The target is a HAD hydrolase (family IA, variant 3) from Anaerostipes: MEAVIFDMDGVIVDTEPGFYIVANQFLERYGKSITKEYFEQFFGGASEYMWKTTTQMLGLDVPVEECLKGTHEIREQRIREEGYEPIEGTLDLIRELHSQGIPLAVASSSSKQEIERVMDYFEITHCFQALVSGKDCEHPKPAPDVFLKTARKLCIKPEQCLVIEDSNNGVTAAKSAGMGVIGFRNLEVANQELRPADHVVTSMKDITLELCRSF

The starting binder is a 93-residue minibinder: QSEEEFLRYFARFYELAREEFGDDPEAAFIVGYVFADIVVRHAELQDYWFNSDRGFRAFSDSFKAYAKQNYGIDDEEAFDRLLRRIREYMRSQ

Modelled complex:
């Protein structure tokens, strides 16, 4: 192990409960709702596909673009009012790895601006040598593009990178990139098996420097 | 990076995809194109993907999930047949 690559959503910042809540707040405008179980099938996937599927399922004549815009506005207001919630244990791990001189990066499906905003909010931007958005890549997760671009920016071979991920898409992407993967299975958010991961934890506090170095 | 390599892989991958997705030529085109683009774009992984069972499983899982989530294409049997045939082709190169 020569570097650690962090996913952002569900690993650094607690965002998935927020997306479900925001989706239902938007749907409430039309007297509709979705269950958490239904929403979980779209975990780690594209919002456009989720909204196309969901509007068809609910019989809503609402363009996907309007769903995306409306939920974005609701989410931004919630962030202004409540801020970002960290995933317990991750900030301490990032600071510990950084203090040991281990190269760190973020590889996220979120936009570059959103990544920078989260890093600035938690005051951890200085810990990372690279912040990479999947939106700047040709193929999103579960394709390996974001992780391979990140390894190139770090100047470290993929097989020497350790990825920390919380989604099947992300674990699949990292394994396809030829990387080691620790899966964070947050049972309070979603029950994803993360089967291709090399190691699975249910608390970020179980990811130690020693465990990272064993990769 | 090579336009010539992309066109060679695309021609073959599309031909194979047409055979396995025969009643959905649009799906065959998308699958063939995306497959060739990923393979050429990440040439450094071709040996891992096609010459190891672990790599091939990781590649197959990634590609099938990608196609389903971005294009709604999820015929598992057709994908499994296509991926095995593509592996055979890539190993013969």
């Amino acid at each position: 192990m020569e570097a650690v690559i962090f996913d952002m959503d569900g690993v650094i910042v607690d965002t998935e409960p927020g997306f479900y809540i925001v989706a239902n707040q938007f749907l409430e405008r039309y007297g509709k709702s979705i269950t958490k179980e239904y929403f979980e099938q779209f975990f780690g996937g594209a919002s456009e596909y989720m909204w196309k599927t969901t509007t068809q399922m609910l019989g809503l004549d609402v363009p996907v673009e309007e769903c995306l815009k409306g939920t974005h506005e609701i989410r931004e207001q919630r962030i202004r009012e409540e801020g970002y919630e960290p995933i317990e244990g991750t900030l301490d791990l990032i600071r510990e790895l950084h203090s040991q001189g281990i190269p760190l990066a973020v590889a996220s499906s979120s936009s570059k601006q959103e990544i920078e905003r989260v890093m600035d909010y938690f005051e951890i931007t200085h810990c990372f040598q690279a912040l990479v958005s999947g939106k700047d890549c040709e193929h999103p997760k579960p394709a390996p593009d974001v992780f391979l671009k990140t390894a190139r920016k770090l100047c470290i071979k993929p097989e020497q990178c350790l990825v920390i991920e919380d989604s099947n898409n992300g674990v699949t992407a990292a394994k396809s990139a030829g990387m080691g993967v620790i899966g964070f299975r947050n049972l309070e958010v979603a029950n994803q098996e993360l089967r291709p991961a090399d190691h699975v934890v249910t608390s970020m506090k179980d990811i130690t420097l020693e465990l990272c170095r064993s990769f | 990076q090579s336009e010539e390599e992309f066109l060679r892989y695309f021609a073959r991958f599309y031909e194979l995809a047409r055979e396995e997705f025969g009643d959905d030529p649009e799906a065959a085109f998308i699958v063939g194109y995306v497959f060739a683009d990923i393979v050429v774009r990440h040439a450094e992984l071709q040996d891992y993907w096609f010459n190891s069972d672990r790599g091939f499983r990781a590649f197959s899982d990634s590609f099938k999930a990608y196609a389903k989530q971005n294009y709604g294409i999820d015929d598992e049997e057709a994908f499994d047949r296509l991926l095995r045939r593509i592996r055979e082709y890539m190993r013969s190169q």

The site includes the target's loop from E138 to A143, the following helix with D145, L148 and R152, and a stretch from N169 to G178. The binder meets it with helices 2, 3 and 4. Every mutation is in the binder, and every residue numbered above 93 is the target's. The structures and binding effects are all computer predictions, with none measured. Each candidate is compared with the parent sequence, meaning the best design so far.

Binder R41 rests against target E138, while H42 hydrogen bonds to D145 and lies against it and L148. What do R41→K and H42→L do together?

Result: Predicted binding is greatly reduced, and no reliable bound structure emerges. Lysine keeps the charge, but leucine cannot hydrogen bond to D145. That is a plausible cause, though the mutations are not tested separately.

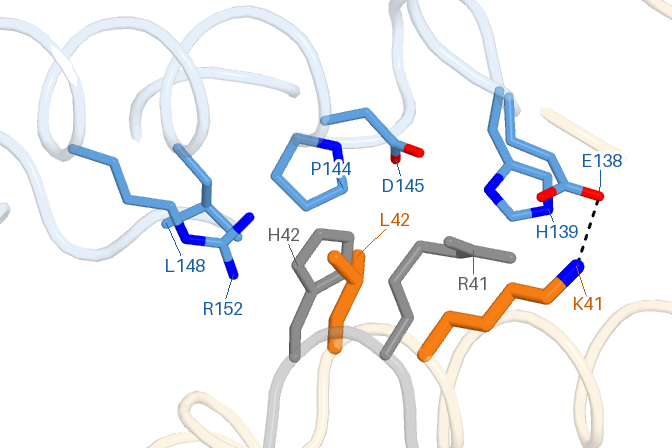
R41→K and H42→L near target E138, D145 and L148, with old side chains gray, new ones orange and target residues blue. Only one of the repeated predictions is pictured each time, with dashes for its possible hydrogen bonds; the text goes by what most predictions agree on, which may be fewer bonds.

V40, in helix 2, has no lasting contact with the target. Does V40→A matter?

Result: Predicted binding is essentially unchanged, so the parent stays. Alanine makes no contact either, and a new hydrogen bond from binder Q69 to the K141 backbone brings no evident benefit.

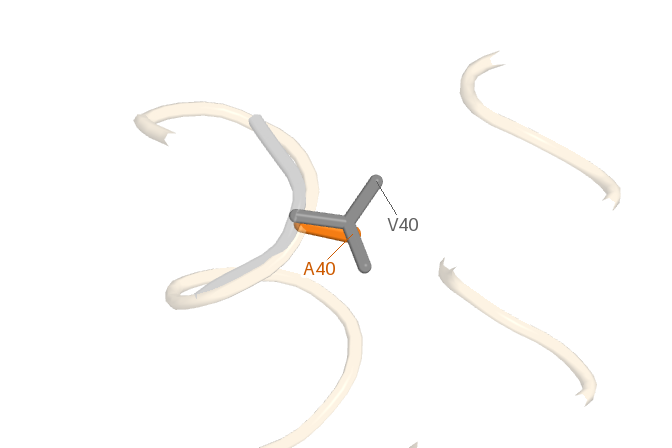
V40→A, with no target residue near enough to draw.

A58, in helix 4, sits against target K175. How does A58→V fare?

Result: It is predicted to be severely damaging, leaving the binder's placement uncertain. Valine branches right beside the backbone, which may crowd this spot or strain the helix.

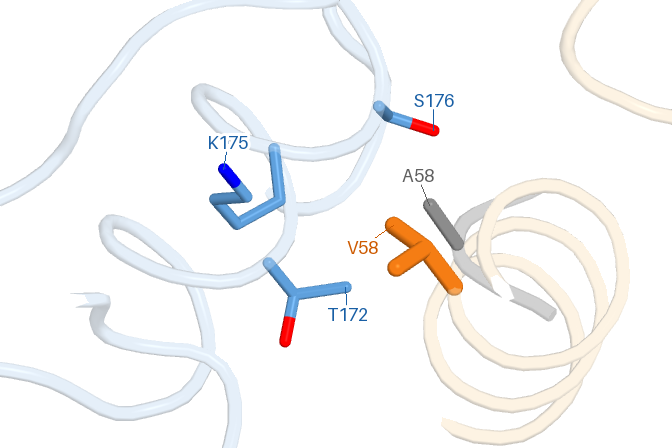
A58→V beside target T172, K175 and S176.

Y66, in helix 4, hydrogen bonds to target H139 and covers H139, P140, P142 and A143. What follows from Y66→M?

Result: The mutation is predicted to be tolerated, without displacing the parent. Methionine keeps only P142 and A143, while binder W49 gains contact with P144. Nonpolar coverage may matter more here than the hydrogen bond.

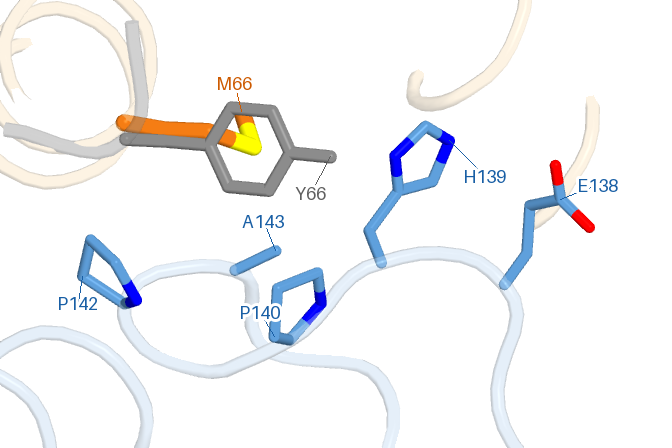
Y66→M beside target H139, P140, P142 and A143.

R41 lies against target E138, and S62, in helix 4, hydrogen bonds to the P142 backbone. What about R41→Q with S62→A?

Result: The pair is computed to be highly unfavorable. Q41 hydrogen bonds to E138 and touches H139, and H42 gains P144, but A62 only grazes the target and Y66 loses its bond to H139. Removing the positive charge near E138, the serine hydroxyl, or both could explain it.

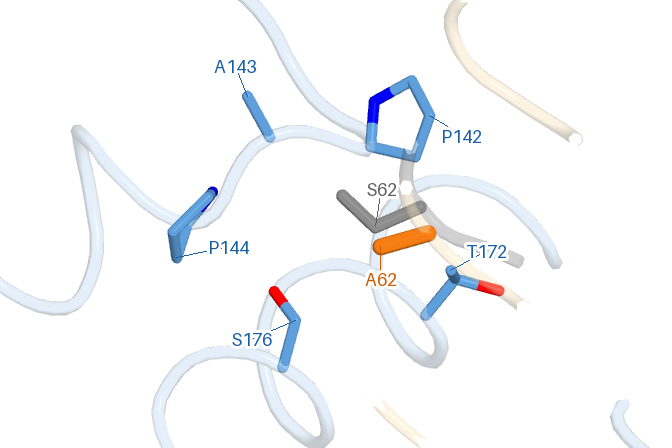
S62→A near target P142, T172 and S176.

In helix 2, D37 hydrogen bonds to target H139 while sitting near the similarly charged E138, and I38 leans on H139. How do D37→T and I38→N compare?

Result: Predicted binding drops sharply. N38 hydrogen bonds to H139, but T37 hardly reaches the loop and Y66 loses A143. Easing the charge repulsion apparently does not make up for the altered fit around H139.

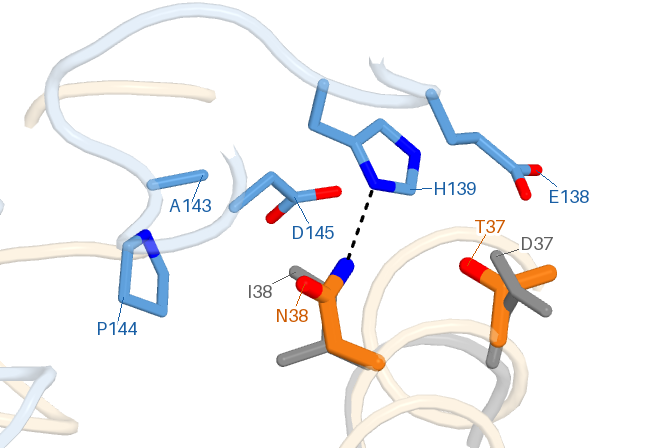
D37→T and I38→N beside target E138 and H139.

W49, in helix 3, hydrogen bonds to the target's backbone at S176, as S62 does at P142. What happens with W49→Y and S62→P?

Result: This candidate is predicted to be very damaging, and its bound position is unresolved. Both hydrogen bond donors are replaced, and proline may also distort helix 4.

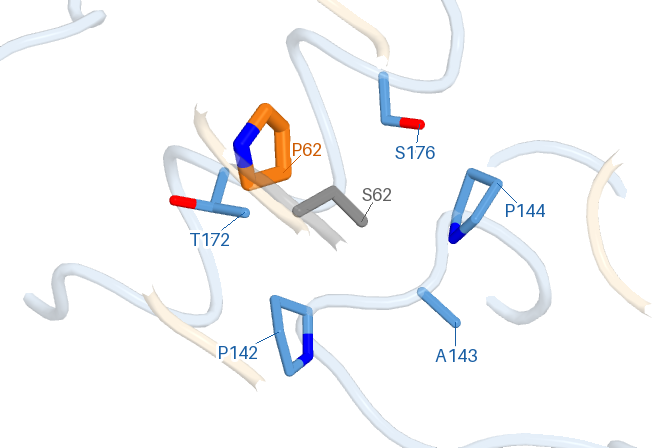
S62→P near target P142, T172 and S176.

S62 bonds to the P142 backbone, while its neighbor F63 makes no regular target contact. What is the effect of S62→A with F63→S?

Result: Predicted binding is reduced. A62 merely brushes P142, T172 and S176, and S63 stays clear of the target. Both candidates carrying A62 decline, suggesting that the hydroxyl helps, although losing phenylalanine could also loosen the binder's fold.

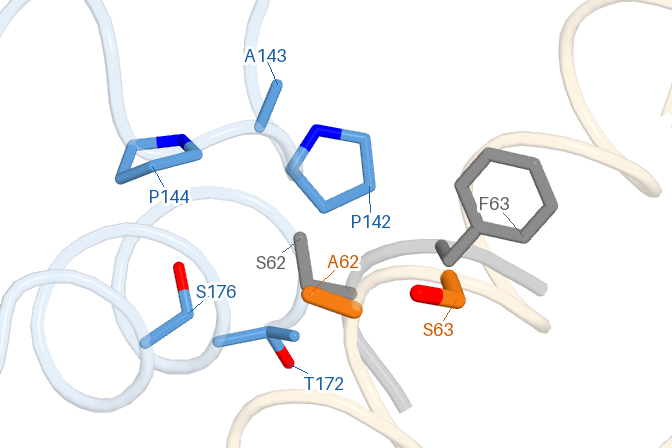
S62→A and F63→S, with target P142, T172 and S176.

H42, in the loop after helix 2, engages target D145 and L148, and A65, in helix 4, touches P142. Where do H42→N and A65→Y lead?

Result: They are computed to be strongly unfavorable, with no dependable model of the complex. Asparagine may not replace the histidine ring, or tyrosine may not fit where alanine meets proline.

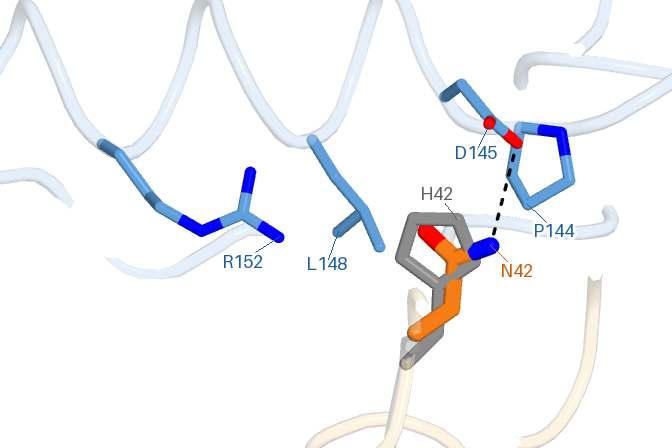
H42→N near target D145, L148 and R152.

I38 presses against target H139. What does I38→A do alone?

Result: It reduces predicted binding. Alanine no longer holds contact with the target, so isoleucine's nonpolar reach toward the histidine ring probably contributes.

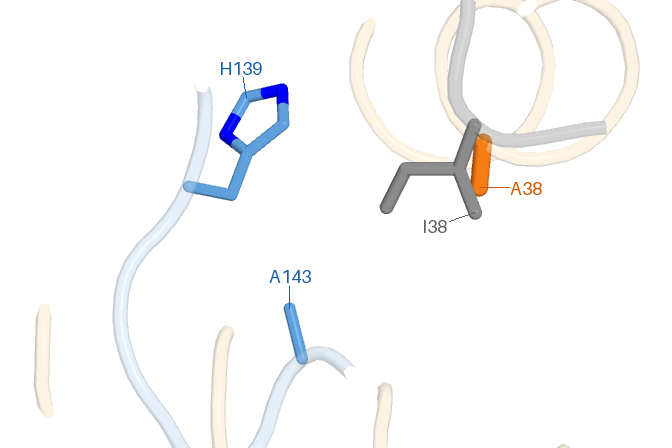
I38→A beside target H139 and A143.

Y14 and E19, in helix 1, have no sustained target contacts. What comes of Y14→G with E19→D?

Result: Predicted binding is improved, and this candidate becomes the parent sequence. Neither new residue engages the target, so the contacts offer no explanation.

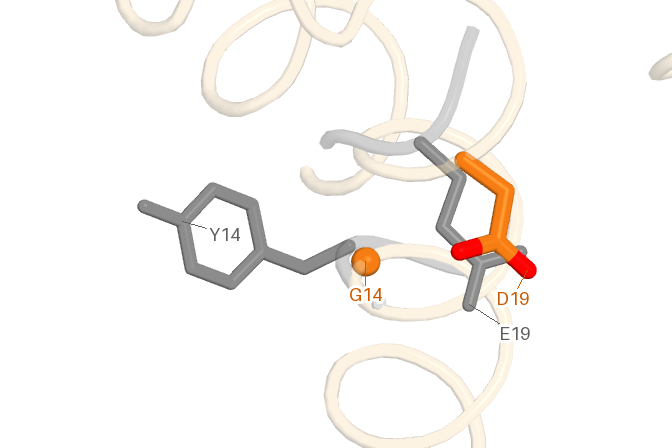
Y14→G and E19→D, with no target residue near enough to draw.

N70, in helix 4, skims target P140. Does N70→Q make a difference?

Result: It is predicted to be advantageous and joins the parent sequence. Q70 still only skims P140. Glutamine generally suits helices better than asparagine, so the benefit may lie within the binder.

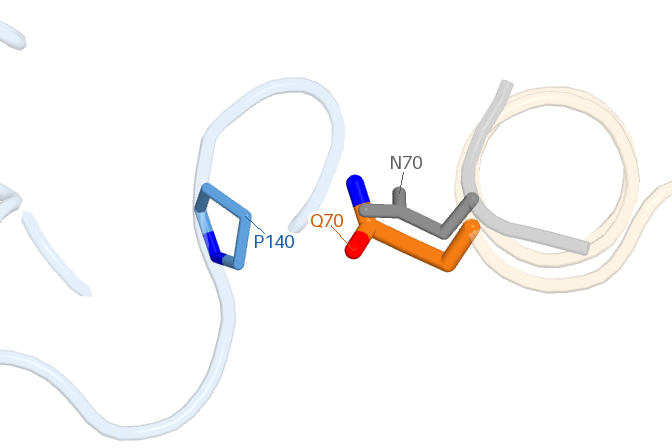
N70→Q beside target P140.

W49 bonds to the target's S176 backbone, and Q70 lies at the edge of P140. How does the binder respond to W49→T and Q70→K?

Result: Predicted binding is much reduced, and no clear binding arrangement is found. Threonine probably lacks tryptophan's reach. Both candidates that replace W49 fare badly, though each carries a second mutation.

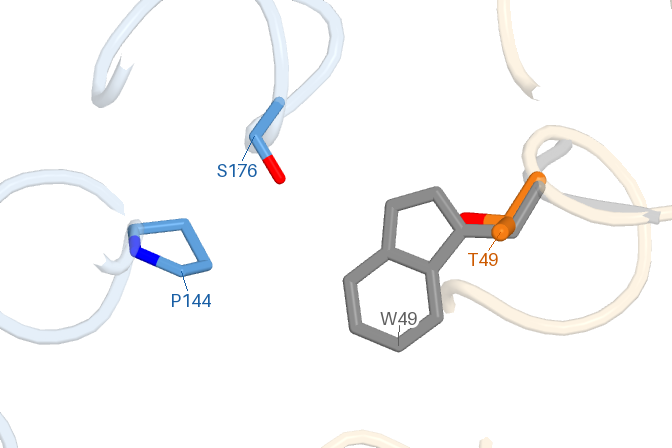
W49→T overlaid on the parent's pose, near target P144 and S176.

A58 touches target K175. What does A58→H bring?

Result: Predicted binding is about the same, and the parent is kept. Histidine also rests on K175. Since it is larger than valine, the earlier loss probably reflects valine's branching more than its size.

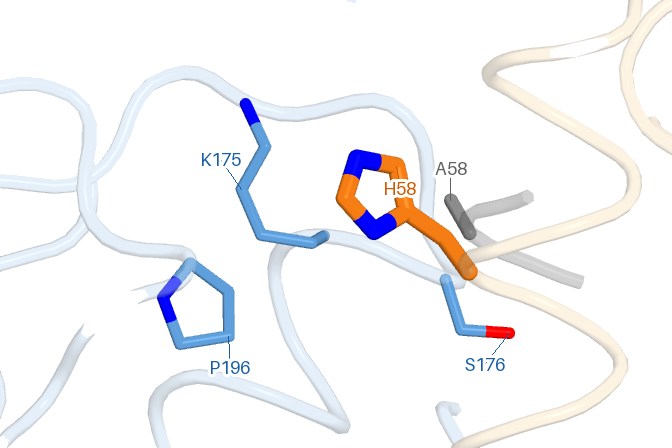
A58→H near target K175, S176 and P196.

L45, in helix 3, nestles against target L148 and A177, while Y89, in helix 5, has no stable target contact. What about L45→M with Y89→W?

Result: The pair is computed to be favorable and enters the parent sequence. M45 keeps both contacts and W89 makes none. Binder W49 gains P144, while Y48 loses a hydrogen bond to the K175 backbone. Flexible methionine may settle better on this nonpolar patch, but W89 could contribute indirectly.

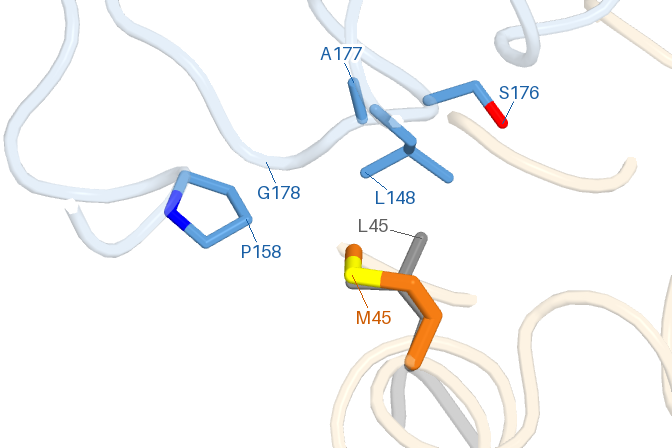
L45→M near target L148, P158 and A177.

Y48, in helix 3, lies over target G178, and Y66 spans the loop from H139 to A143. What do Y48→R and Y66→G produce?

Result: They are predicted to be highly damaging. R48 forms a salt bridge with E159, but G66 scarcely touches P142, and Q69 loses its contact with that proline. Unlike methionine, glycine leaves the loop uncovered and may weaken the helix, though the loss of Y48 could matter too.

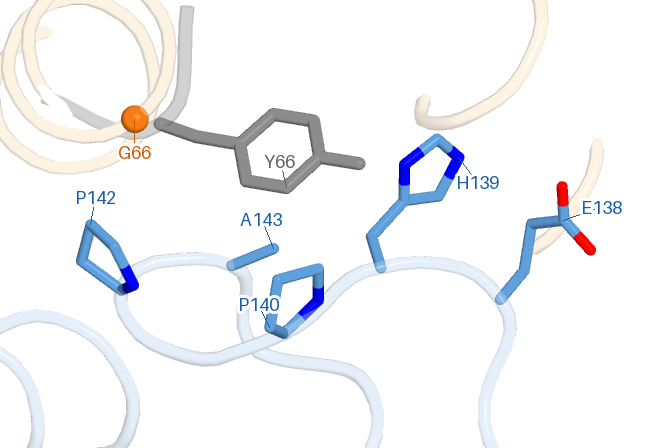
Y66→G beside target H139, P140, P142 and A143.

D37 bonds to target H139 close to E138, and M45 contacts L148 and A177. How do D37→K and M45→Q turn out?

Result: Predicted binding is reduced. K37 forms a salt bridge with E138, Q45 keeps L148 and bonds to the S176 and A177 backbone, and Y48 regains its K175 bond. However, position 37 and Y66 both lose their bonds to H139, and Q69 loses P142. The new polar links may not repay these losses or the cost of putting an amide on a nonpolar patch.

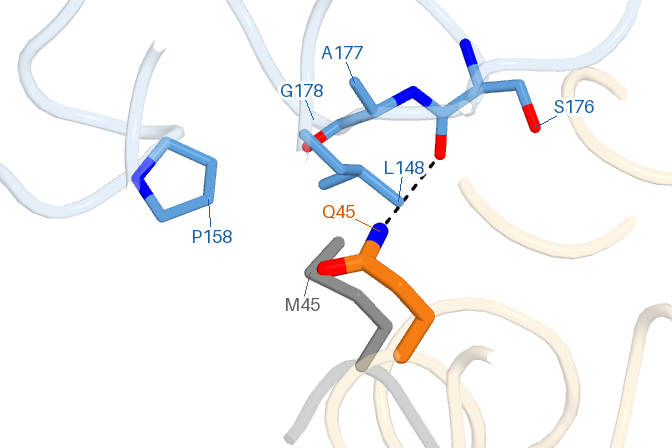
M45→Q near target L148, S176 and A177.

The best design carries Y14→G, E19→D, L45→M, N70→Q and Y89→W. Its predicted binding is greatly improved over the start, and its interface is modelled with confidence: QSEEEFLRYFARFGELARDEFGDDPEAAFIVGYVFADIVVRHAEMQDYWFNSDRGFRAFSDSFKAYAKQQYGIDDEEAFDRLLRRIREWMRSQ

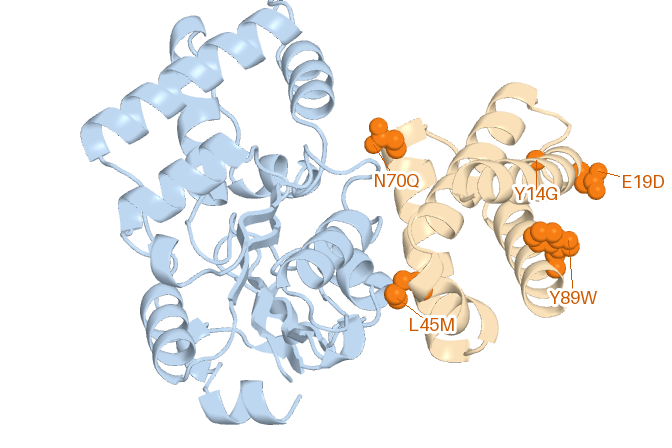
The final complex, with the target pale blue, the binder pale orange and the mutated side chains as orange spheres.

Against this target, the predictions favor keeping the loop around H139 and P142 covered, with nonpolar bulk at binder position 38 and tyrosine or methionine at 66. They favor leucine or methionine at 45 against L148 and A177, and alanine or histidine at 58 against K175. Valine at 58 and alanine at 38 are each unfavorable alone.

Paired mutations give less certain support for keeping D37 and R41 beside H139 and E138, H42 on D145, Y48 over G178, a small residue at 65, and the backbone hydrogen bonds of W49 and S62. E44's salt bridge to R152 and Q69's bond to N169 persist but are untested. The predictions discourage proline at 62, glycine at 66, and giving up close packing for new salt bridges. They also reward some changes outside the main contacts, such as glutamine at 70.